Designing a minibinder against a response regulator receiver protein from Methanoregula

Target sequence: MIHLLYVDNNPDTCTIVAALCERIGSFTVKILNSGESALEWLQTSSADAIVSEYDMQGCMNGIMLLRELRSRGTSTPFILFTANDSRTVRKKAYRYGVFSVISKASLGKKPLHRLIRTIYWAVLYTGS

Starting binder sequence: MSELKEKLYRAMNKYFDKLEDKLEEGDEEAEIKIYEGFGEMFLLVQSPSEETMKEFLEEVEKNN

The predicted pose of the binder on its target:
């Protein structure tokens, strides 16, 4: 059982991810809508992997969340799942220790398939 | 071990890319089977010996 934290302010995407995780049956998923709420939740809870959108339209974007988690000593695999995957965003994310950046650019099943595959591999690599 | 895990990751991604290319739009049963396959692969490589992973990698590569 993989305990996933999913951080995204888009309710439609959150619904899709939660439904997919429930159907697969190998995930528990916690949905939060901001970086600030993710930091608060992680004070008393843990996850095997963290997936976050970059643009959450608050004070804290996904890279700021990643940087804060790494500054606290957290090595949990962190994956960006975002439509804003510019070269600059990718370079910053990898500088701060992101596991992978996955593009939401297409409206299909492929981004979701890639996300699920990536979560499994992220947990596998940290468990070796 | 990490090199073997990387080879398996790449081979399985190629395999699943082929399955996804054949996936008909709206075929949710086929899509779920693909996701279940990810989970089975994850369990296979998490618990087994290096020998078992090599055997699985060889089988996956035969089907690519």
């Amino acid at each position: 059982m993989i305990h996933l934290l999913y951080v995204d302010n888009n309710p439609d995407t959150c619904t899709i991810v939660a439904a997919l995780c429930e159907r697969i049956g190998s995930f528990t998923v916690k949905i939060l809508n901001s970086g600030e709420s993710a930091l608060e939740w992680l004070q008393t809870s843990s996850a095997d992997a963290i997936v976050s959108e970059y643009d959450m339209q608050g004070c804290m974007n996904g890279i700021m969340l990643l940087r804060e988690l790494r500054s606290r000593g957290t090595s949990t695999p962190f994956i960006l799942f975002t439509a804003n995957d510019s070269r600059t965003v990718r370079k910053k994310a990898y500088r701060y220790g992101v596991f992978s950046v996955i593009s939401k650019a297409s409206l299909g099943k492929k981004p979701l398939h890639r996300l699920i595959r990536t979560i499994y591999w992220a947990v596998l690599y940290t468990g070796s | 071990m990490s090199e073997l895990k990387e080879k398996l990751y790449r081979a399985m991604n190629k395999y699943f890319d082929k399955l996804e290319d054949k996936l008909e739009e709206g075929d949710e049963e086929a899509e779920i089977k693909i996701y279940e396959g990810f989970g089975e692969m994850f369990l296979l490589v998490q618990s087994p010996s290096e020998e078992t992973m090599k055997e699985f990698l060889e089988e996956v590569e035969k089907n690519n």

All structures and binding outcomes described here were predicted by computation, and none was measured in an experiment.

1. For the mutant carrying N13W and F38R, predicted association with the target was strongly disfavored relative to the starting design, which remained the current lead. Binder Asn13, on helix 1, had hydrogen-bonded to target Arg117, while Phe38, on helix 2, had packed against the target's His113, Ile116, Arg117 and Tyr120. The mutant could not be placed reliably on the target. Tryptophan may have disrupted the hydrogen bonding, and arginine may have brought positive charge too near target Arg117, but the two effects could not be separated.

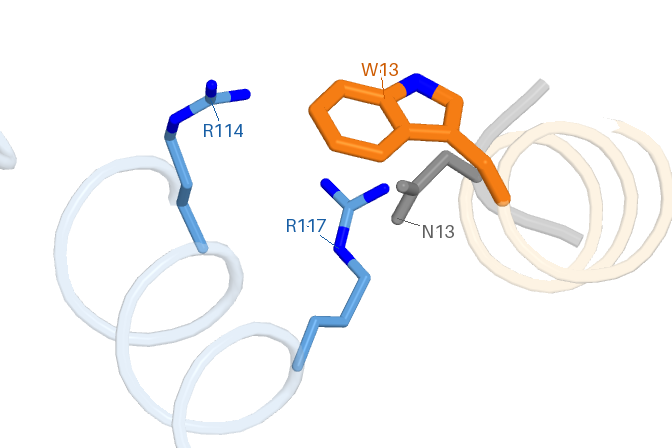
N13W overlaid on the earlier design's pose, with the old side chain in gray, the new one in orange, and target Arg114 and Arg117 in blue. Throughout, dashed lines are the polar contacts of just the one model drawn; the text follows the consensus of the predictions, so the two can differ.

2. Predicted binding after K5D and E31L was worse than that of the current lead. Binder Lys5, on helix 1, had only grazed the target's C-terminal end. Glu31, on binder helix 2, had been more involved, forming a salt bridge with target Lys109 and a hydrogen bond with target His113. Leucine can make neither, which offered a plausible explanation, although the mutant had no dependable modelled complex and the charge reversal at position 5 may also have mattered.

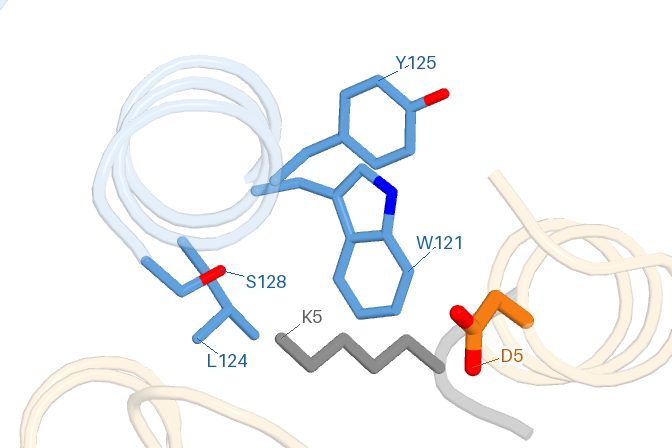
K5D, shown with target Trp121, Leu124, Tyr125 and Ser128.

3. For binding to the target, E20M was predicted to be very harmful. Glu20, on binder helix 1, had rested against target His113, hydrogen-bonded to it, and formed a salt bridge with target Arg117. No convincing bound arrangement emerged with methionine. Since methionine offers similar reach without a strongly polar tip, the position appeared to need a hydrogen-bonding group.

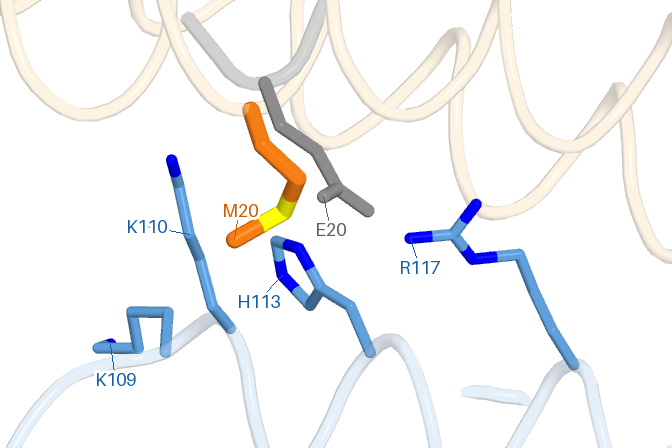
E20M overlaid on the earlier design's pose, with target Lys109, Lys110, His113 and Arg117.

4. The E28Y mutant was computed to be a likely looser binder than the current lead. Glu28, on binder helix 2, had formed a salt bridge with target Arg23, and tyrosine replaced its negative charge with a bulky neutral ring. Losing that attraction may have been the cost, but the placement of the mutant was too uncertain to show what the ring did.

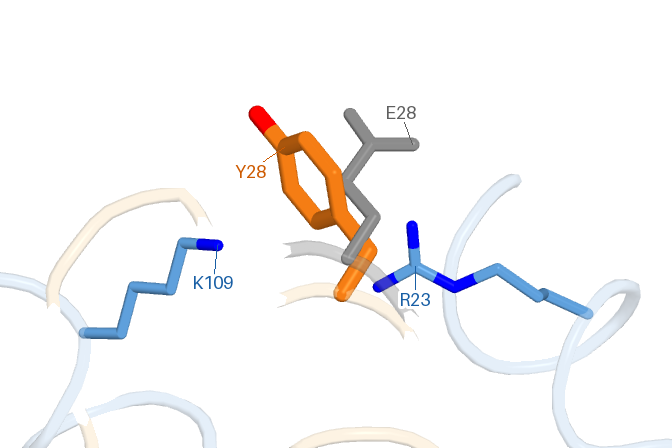
E28Y, shown with target Arg23 and Lys109.

5. In the mutant with F38E and M41W, predicted recognition of the target was much poorer. Both changes lay on binder helix 2, where Phe38 had contacted the target helix from His113 to Tyr120 and Met41 had leaned on target Trp121. No trustworthy complex was obtained. A carboxylate probably suited the nonpolar surfaces of target Ile116 and Tyr120 badly, and the larger tryptophan may have added crowding.

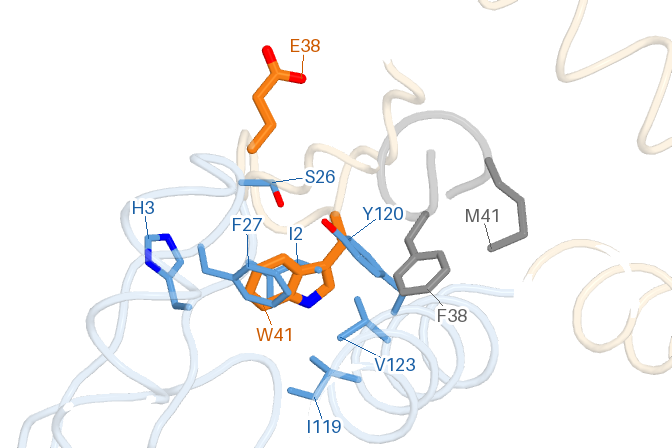
F38E and M41W overlaid on the earlier design's pose, with target residues including Ile2, Phe27, Tyr120 and Val123.

6. For the binder carrying F38Q, modelled association was strongly disfavored relative to the current lead. This mutant, which had no well-defined docking, isolated position 38. Glutamine is uncharged, so an unsuitable charge could not be the whole difficulty there. More likely, the target's His113, Ile116, Arg117 and Tyr120 needed the broad hydrophobic face that phenylalanine had supplied.

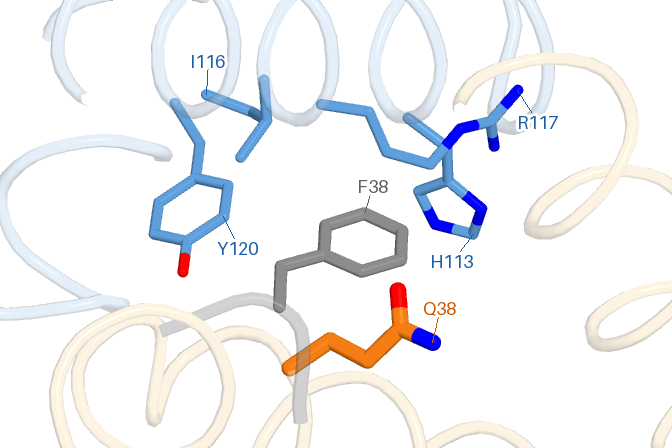
F38Q, shown with target His113, Ile116, Arg117 and Tyr120.

7. Binding after F38K was predicted to be far worse than that of the current lead. Again no reliable complex emerged. Lysine's flexible carbon chain was apparently no substitute for a ring, and its charge may have been unwelcome beside target Arg117. Basic, acidic and neutral polar replacements of binder Phe38 had now all accompanied large predicted losses, pointing to lost hydrophobic packing as the shared cause.

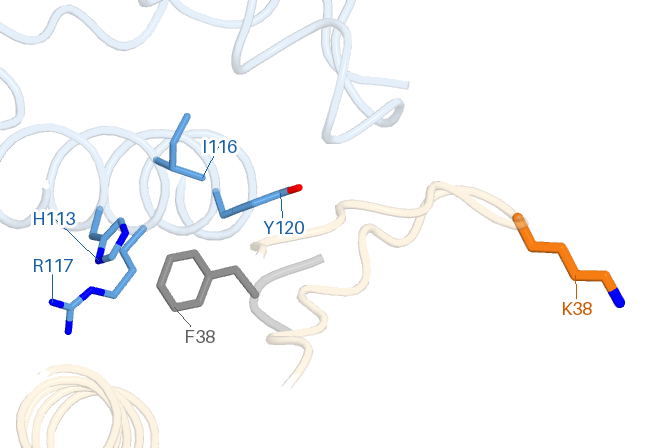
F38K overlaid on the earlier design's pose, with target His113, Ile116, Arg117 and Tyr120.

8. For predicted binding, Y35F was highly beneficial, and this mutant became the current lead. Tyr35, on binder helix 2, had packed against target Leu20, Ile24, His113 and Ile116 and hydrogen-bonded to that histidine. Phe35, lacking only the hydroxyl, lay against target Leu20, Arg23 and Ile24. Elsewhere, binder Lys5 gained packing with target Tyr125, binder Met41 gained packing with target Arg117, and the backbone of binder Phe38 hydrogen-bonded to target Tyr120. Removing the hydroxyl plausibly let the ring settle onto a largely nonpolar patch and the rest of the interface adjust. A hydrogen bond in a model was therefore not necessarily worth keeping.

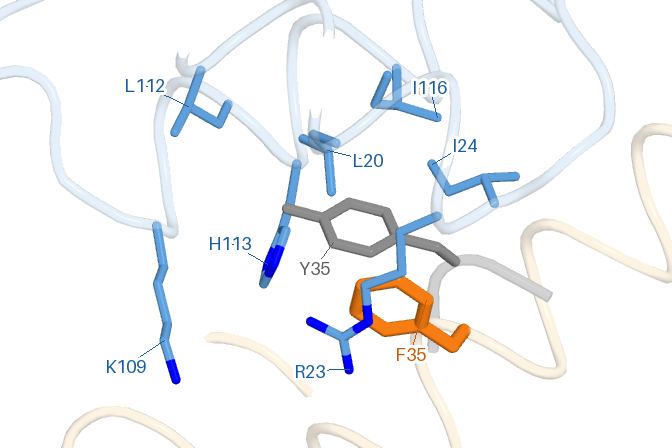
Y35F, shown with target residues including Leu20, Arg23, Ile24, His113 and Ile116.

9. With L8K and E31K, the binder was expected to hold the target more loosely than the current lead did. On binder helix 1, Lys8 still packed against target Trp121, as leucine had. Binder Lys31, however, made no lasting contact where glutamate had paired with target Lys109, possibly because like charges repelled. The salt bridge from binder Asp17 to target Arg117 was among the other losses, while binder Met1 reached target Phe99 and binder Tyr9 hydrogen-bonded to target Ser100 and Thr118. This suggested a shifted binder, although neither change could be singled out as the cause.

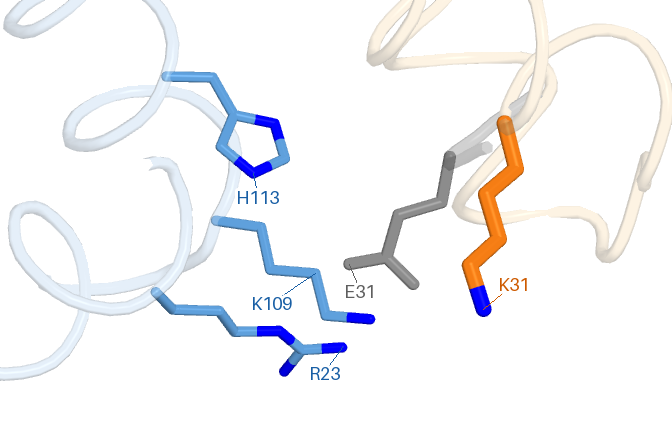
E31K, shown with target Arg23, Lys109 and His113.

10. In the M53K mutant, computed recognition of the target was far poorer. Met53, on binder helix 3, had packed against target Leu124, and with lysine the binder found no clear position. Placing a charge at a hydrophobic contact was a likely cause. That small contact alone did not obviously explain so large a loss, and packing among the binder's own helices may also have suffered.

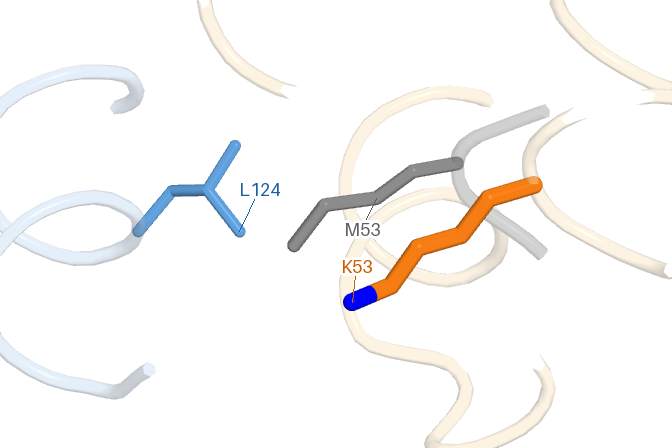
M53K, shown with target Leu124.

11. For the binder carrying D17W, predicted association was disfavored relative to the current lead. Asp17, on binder helix 1, had formed a salt bridge with target Arg117, whereas tryptophan only brushed target Lys110. The arginine found other partners in binder Asn13, Glu20 and Phe38, but hydrogen bonds were lost from binder Glu20 to target His113 and from the binder's Phe38 backbone to target Tyr120. The rearrangement apparently did not repay the loss of the original charge pair.

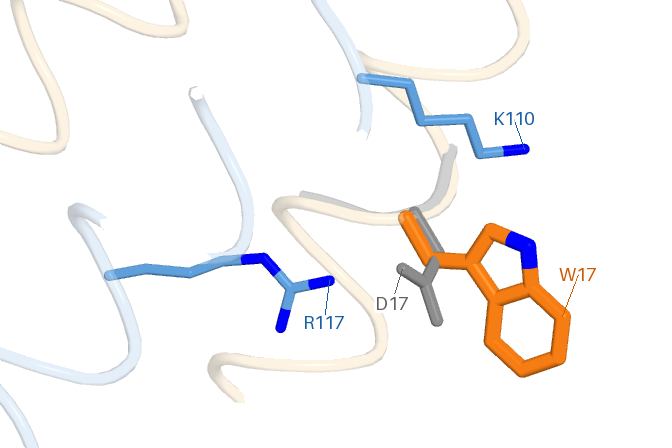
D17W, shown with target Lys110 and Arg117.

12. Modelled binding after E20Q and F42Y was better than that of the current lead, and both changes were carried forward alongside Y35F. Binder Gln20 kept the packing against target Lys110 and the hydrogen bond to target His113, so a negative charge seemed dispensable there. On binder helix 2, Tyr42 retained phenylalanine's contacts with target Met1, Ile2, Ser26 and Tyr120 and added a hydrogen bond to the backbone of that methionine. Binder Asn13 gained a hydrogen bond to target Arg117, while binder Asp21 lost its salt bridge to target Lys110 and binder Phe38 its backbone bond to target Tyr120. The new hydroxyl was an attractive explanation, but neither change was tested alone.

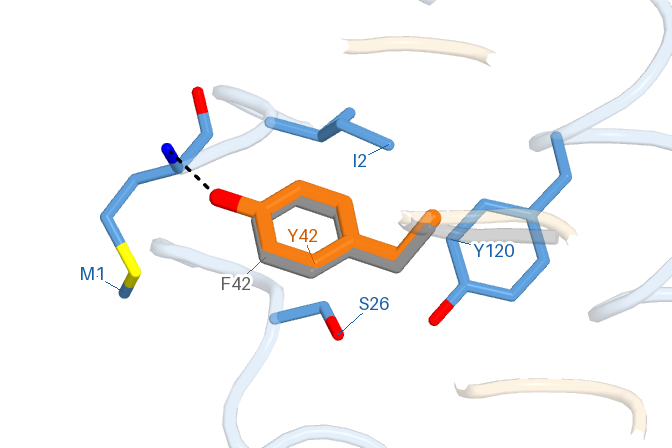
F42Y, shown with target Met1, Ile2, Ser26 and Tyr120.

13. M53K, now made in the updated lead, was predicted to be very harmful to binding. Binder Met53 had still rested on target Leu124, and the lysine mutant again lacked a credible bound structure. The same result in two backgrounds strengthened the inference that this position needed a nonpolar side chain.

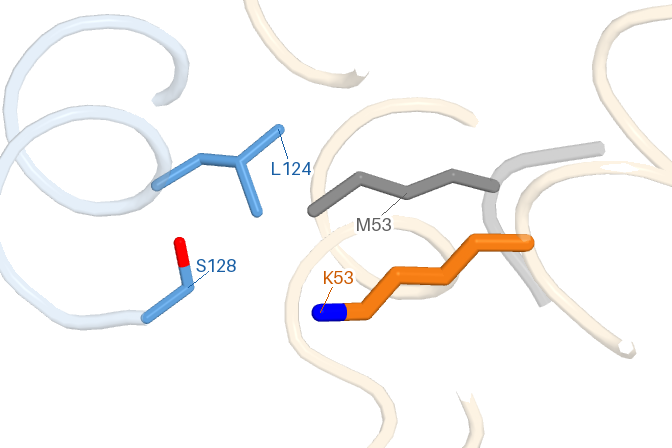
M53K overlaid on the earlier design's pose, with target Leu124 and Ser128.

14. The mutant combining M41F and Y42F was computed to be a much looser binder than the current lead. Binder Met41 had fitted against target Arg117, Tyr120 and Trp121, and reverting position 42 removed the hydroxyl available to the backbone of target Met1. The mutant's own contacts could not be assigned with confidence. Because earlier leads had accommodated Phe42, suspicion fell more on the rigid ring replacing flexible Met41, though this pairing could not prove it.

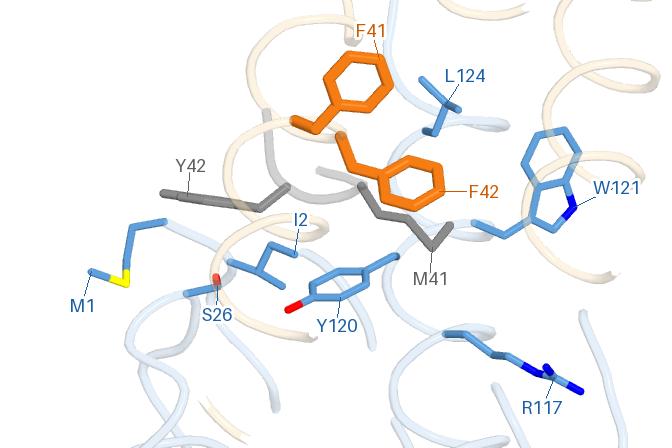
Y42F and M41F, shown with target residues including Met1, Ile2, Arg117, Tyr120 and Trp121.

15. In the K5M mutant, predicted recognition of the target was much poorer. Although marginal in the starting design, binder Lys5 in the current lead lay along target Trp121 and Tyr125 and hydrogen-bonded to the target's Tyr125 backbone and Ser128. Methionine gave no settled binding geometry. It could mimic lysine's carbon chain but not its amino group, so the lost hydrogen bonds or charge probably mattered.

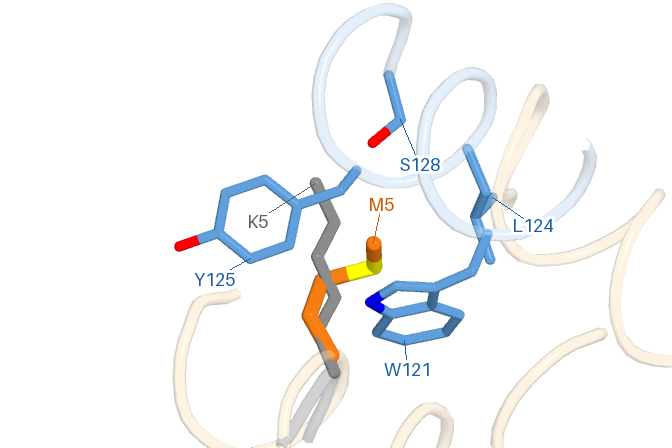
K5M overlaid on the earlier design's pose, with target Trp121, Leu124, Tyr125 and Ser128.

16. For the binder carrying M12K and M41F, computed association was strongly disfavored relative to the current lead. Met12, on binder helix 1, had made no persistent target contact, and the mutant could not be docked convincingly. Phenylalanine at binder position 41 may have fitted poorly among target Arg117, Tyr120 and Trp121, or Lys12 may have disturbed the binder's own fold.

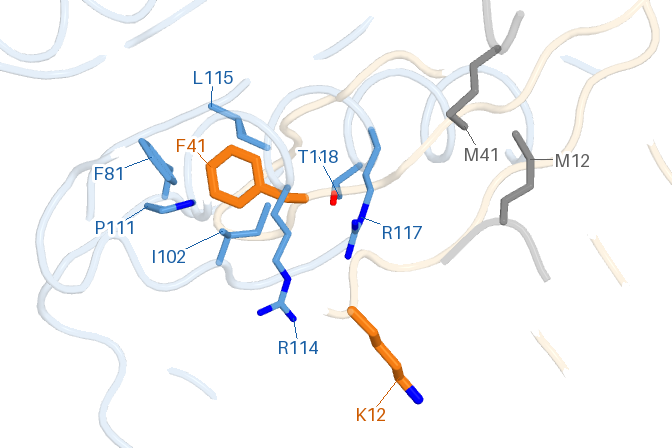
M41F and M12K overlaid on the earlier design's pose, with target residues including Phe81, Ile102, Arg114, Arg117 and Thr118.

17. Predicted binding after M41F and M53K was far worse than that of the current lead. Both binder methionines had packed against the target's C-terminal helix, and no reliable complex was found without them. M53K had already caused a large predicted loss by itself, so this mutant said little about M41F.

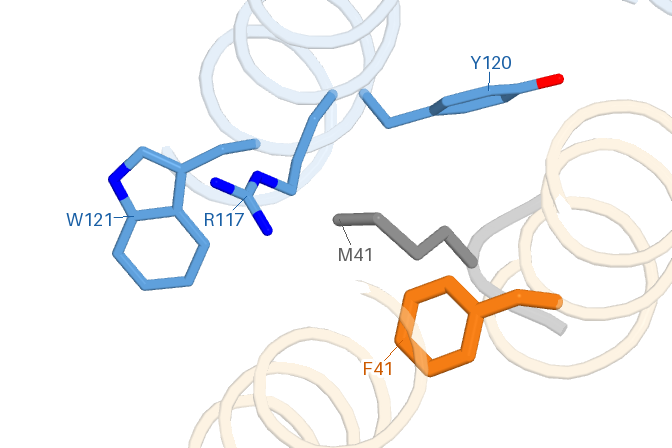
M41F, shown with target Arg117, Tyr120 and Trp121.

The best design overall was mutant 12, which carried E20Q, Y35F and F42Y. It had a confidently modelled interface and was predicted to bind far better than the starting design.

Final binder sequence: MSELKEKLYRAMNKYFDKLQDKLEEGDEEAEIKIFEGFGEMYLLVQSPSEETMKEFLEEVEKNN

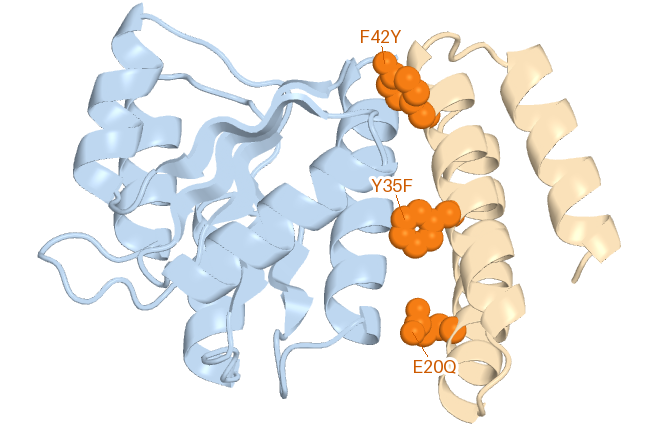
The whole final complex, with the target in pale blue, the binder in pale orange, and the side chains changed by E20Q, Y35F and F42Y as orange spheres.

Against this target, the predictions favored a hydrophobic face on binder helix 2. Phe35 suited target Leu20, Arg23 and Ile24 much better than tyrosine did, and Phe38 covered target Ile24, His113, Ile116 and Tyr120. The preferred design kept flexible Met41 against target Arg117, Tyr120 and Trp121, and had a tyrosine at position 42, within hydrogen-bonding reach of the target's backbone. Binder Leu44, Val45 and Met53 extended the nonpolar surface over target Leu124.

Around that face, the predictions favored polar partners, mostly for the target's basic residues: binder Asn13 and Asp17 for target Arg117, binder Glu31 for target Arg23 and Lys109, and a hydrogen-bonding side chain such as binder Gln20 for target His113. Binder Lys5 supplied both packing and hydrogen bonds at the target's C-terminal end. The predictions disfavored polar or charged residues at binder position 38, lysine at 53, methionine at 5 or 20, and bulky aromatics in place of the acids at 17 and 28. Replacing binder Glu31 or putting phenylalanine at 41 also looked unfavorable, although those changes were only ever tested alongside others.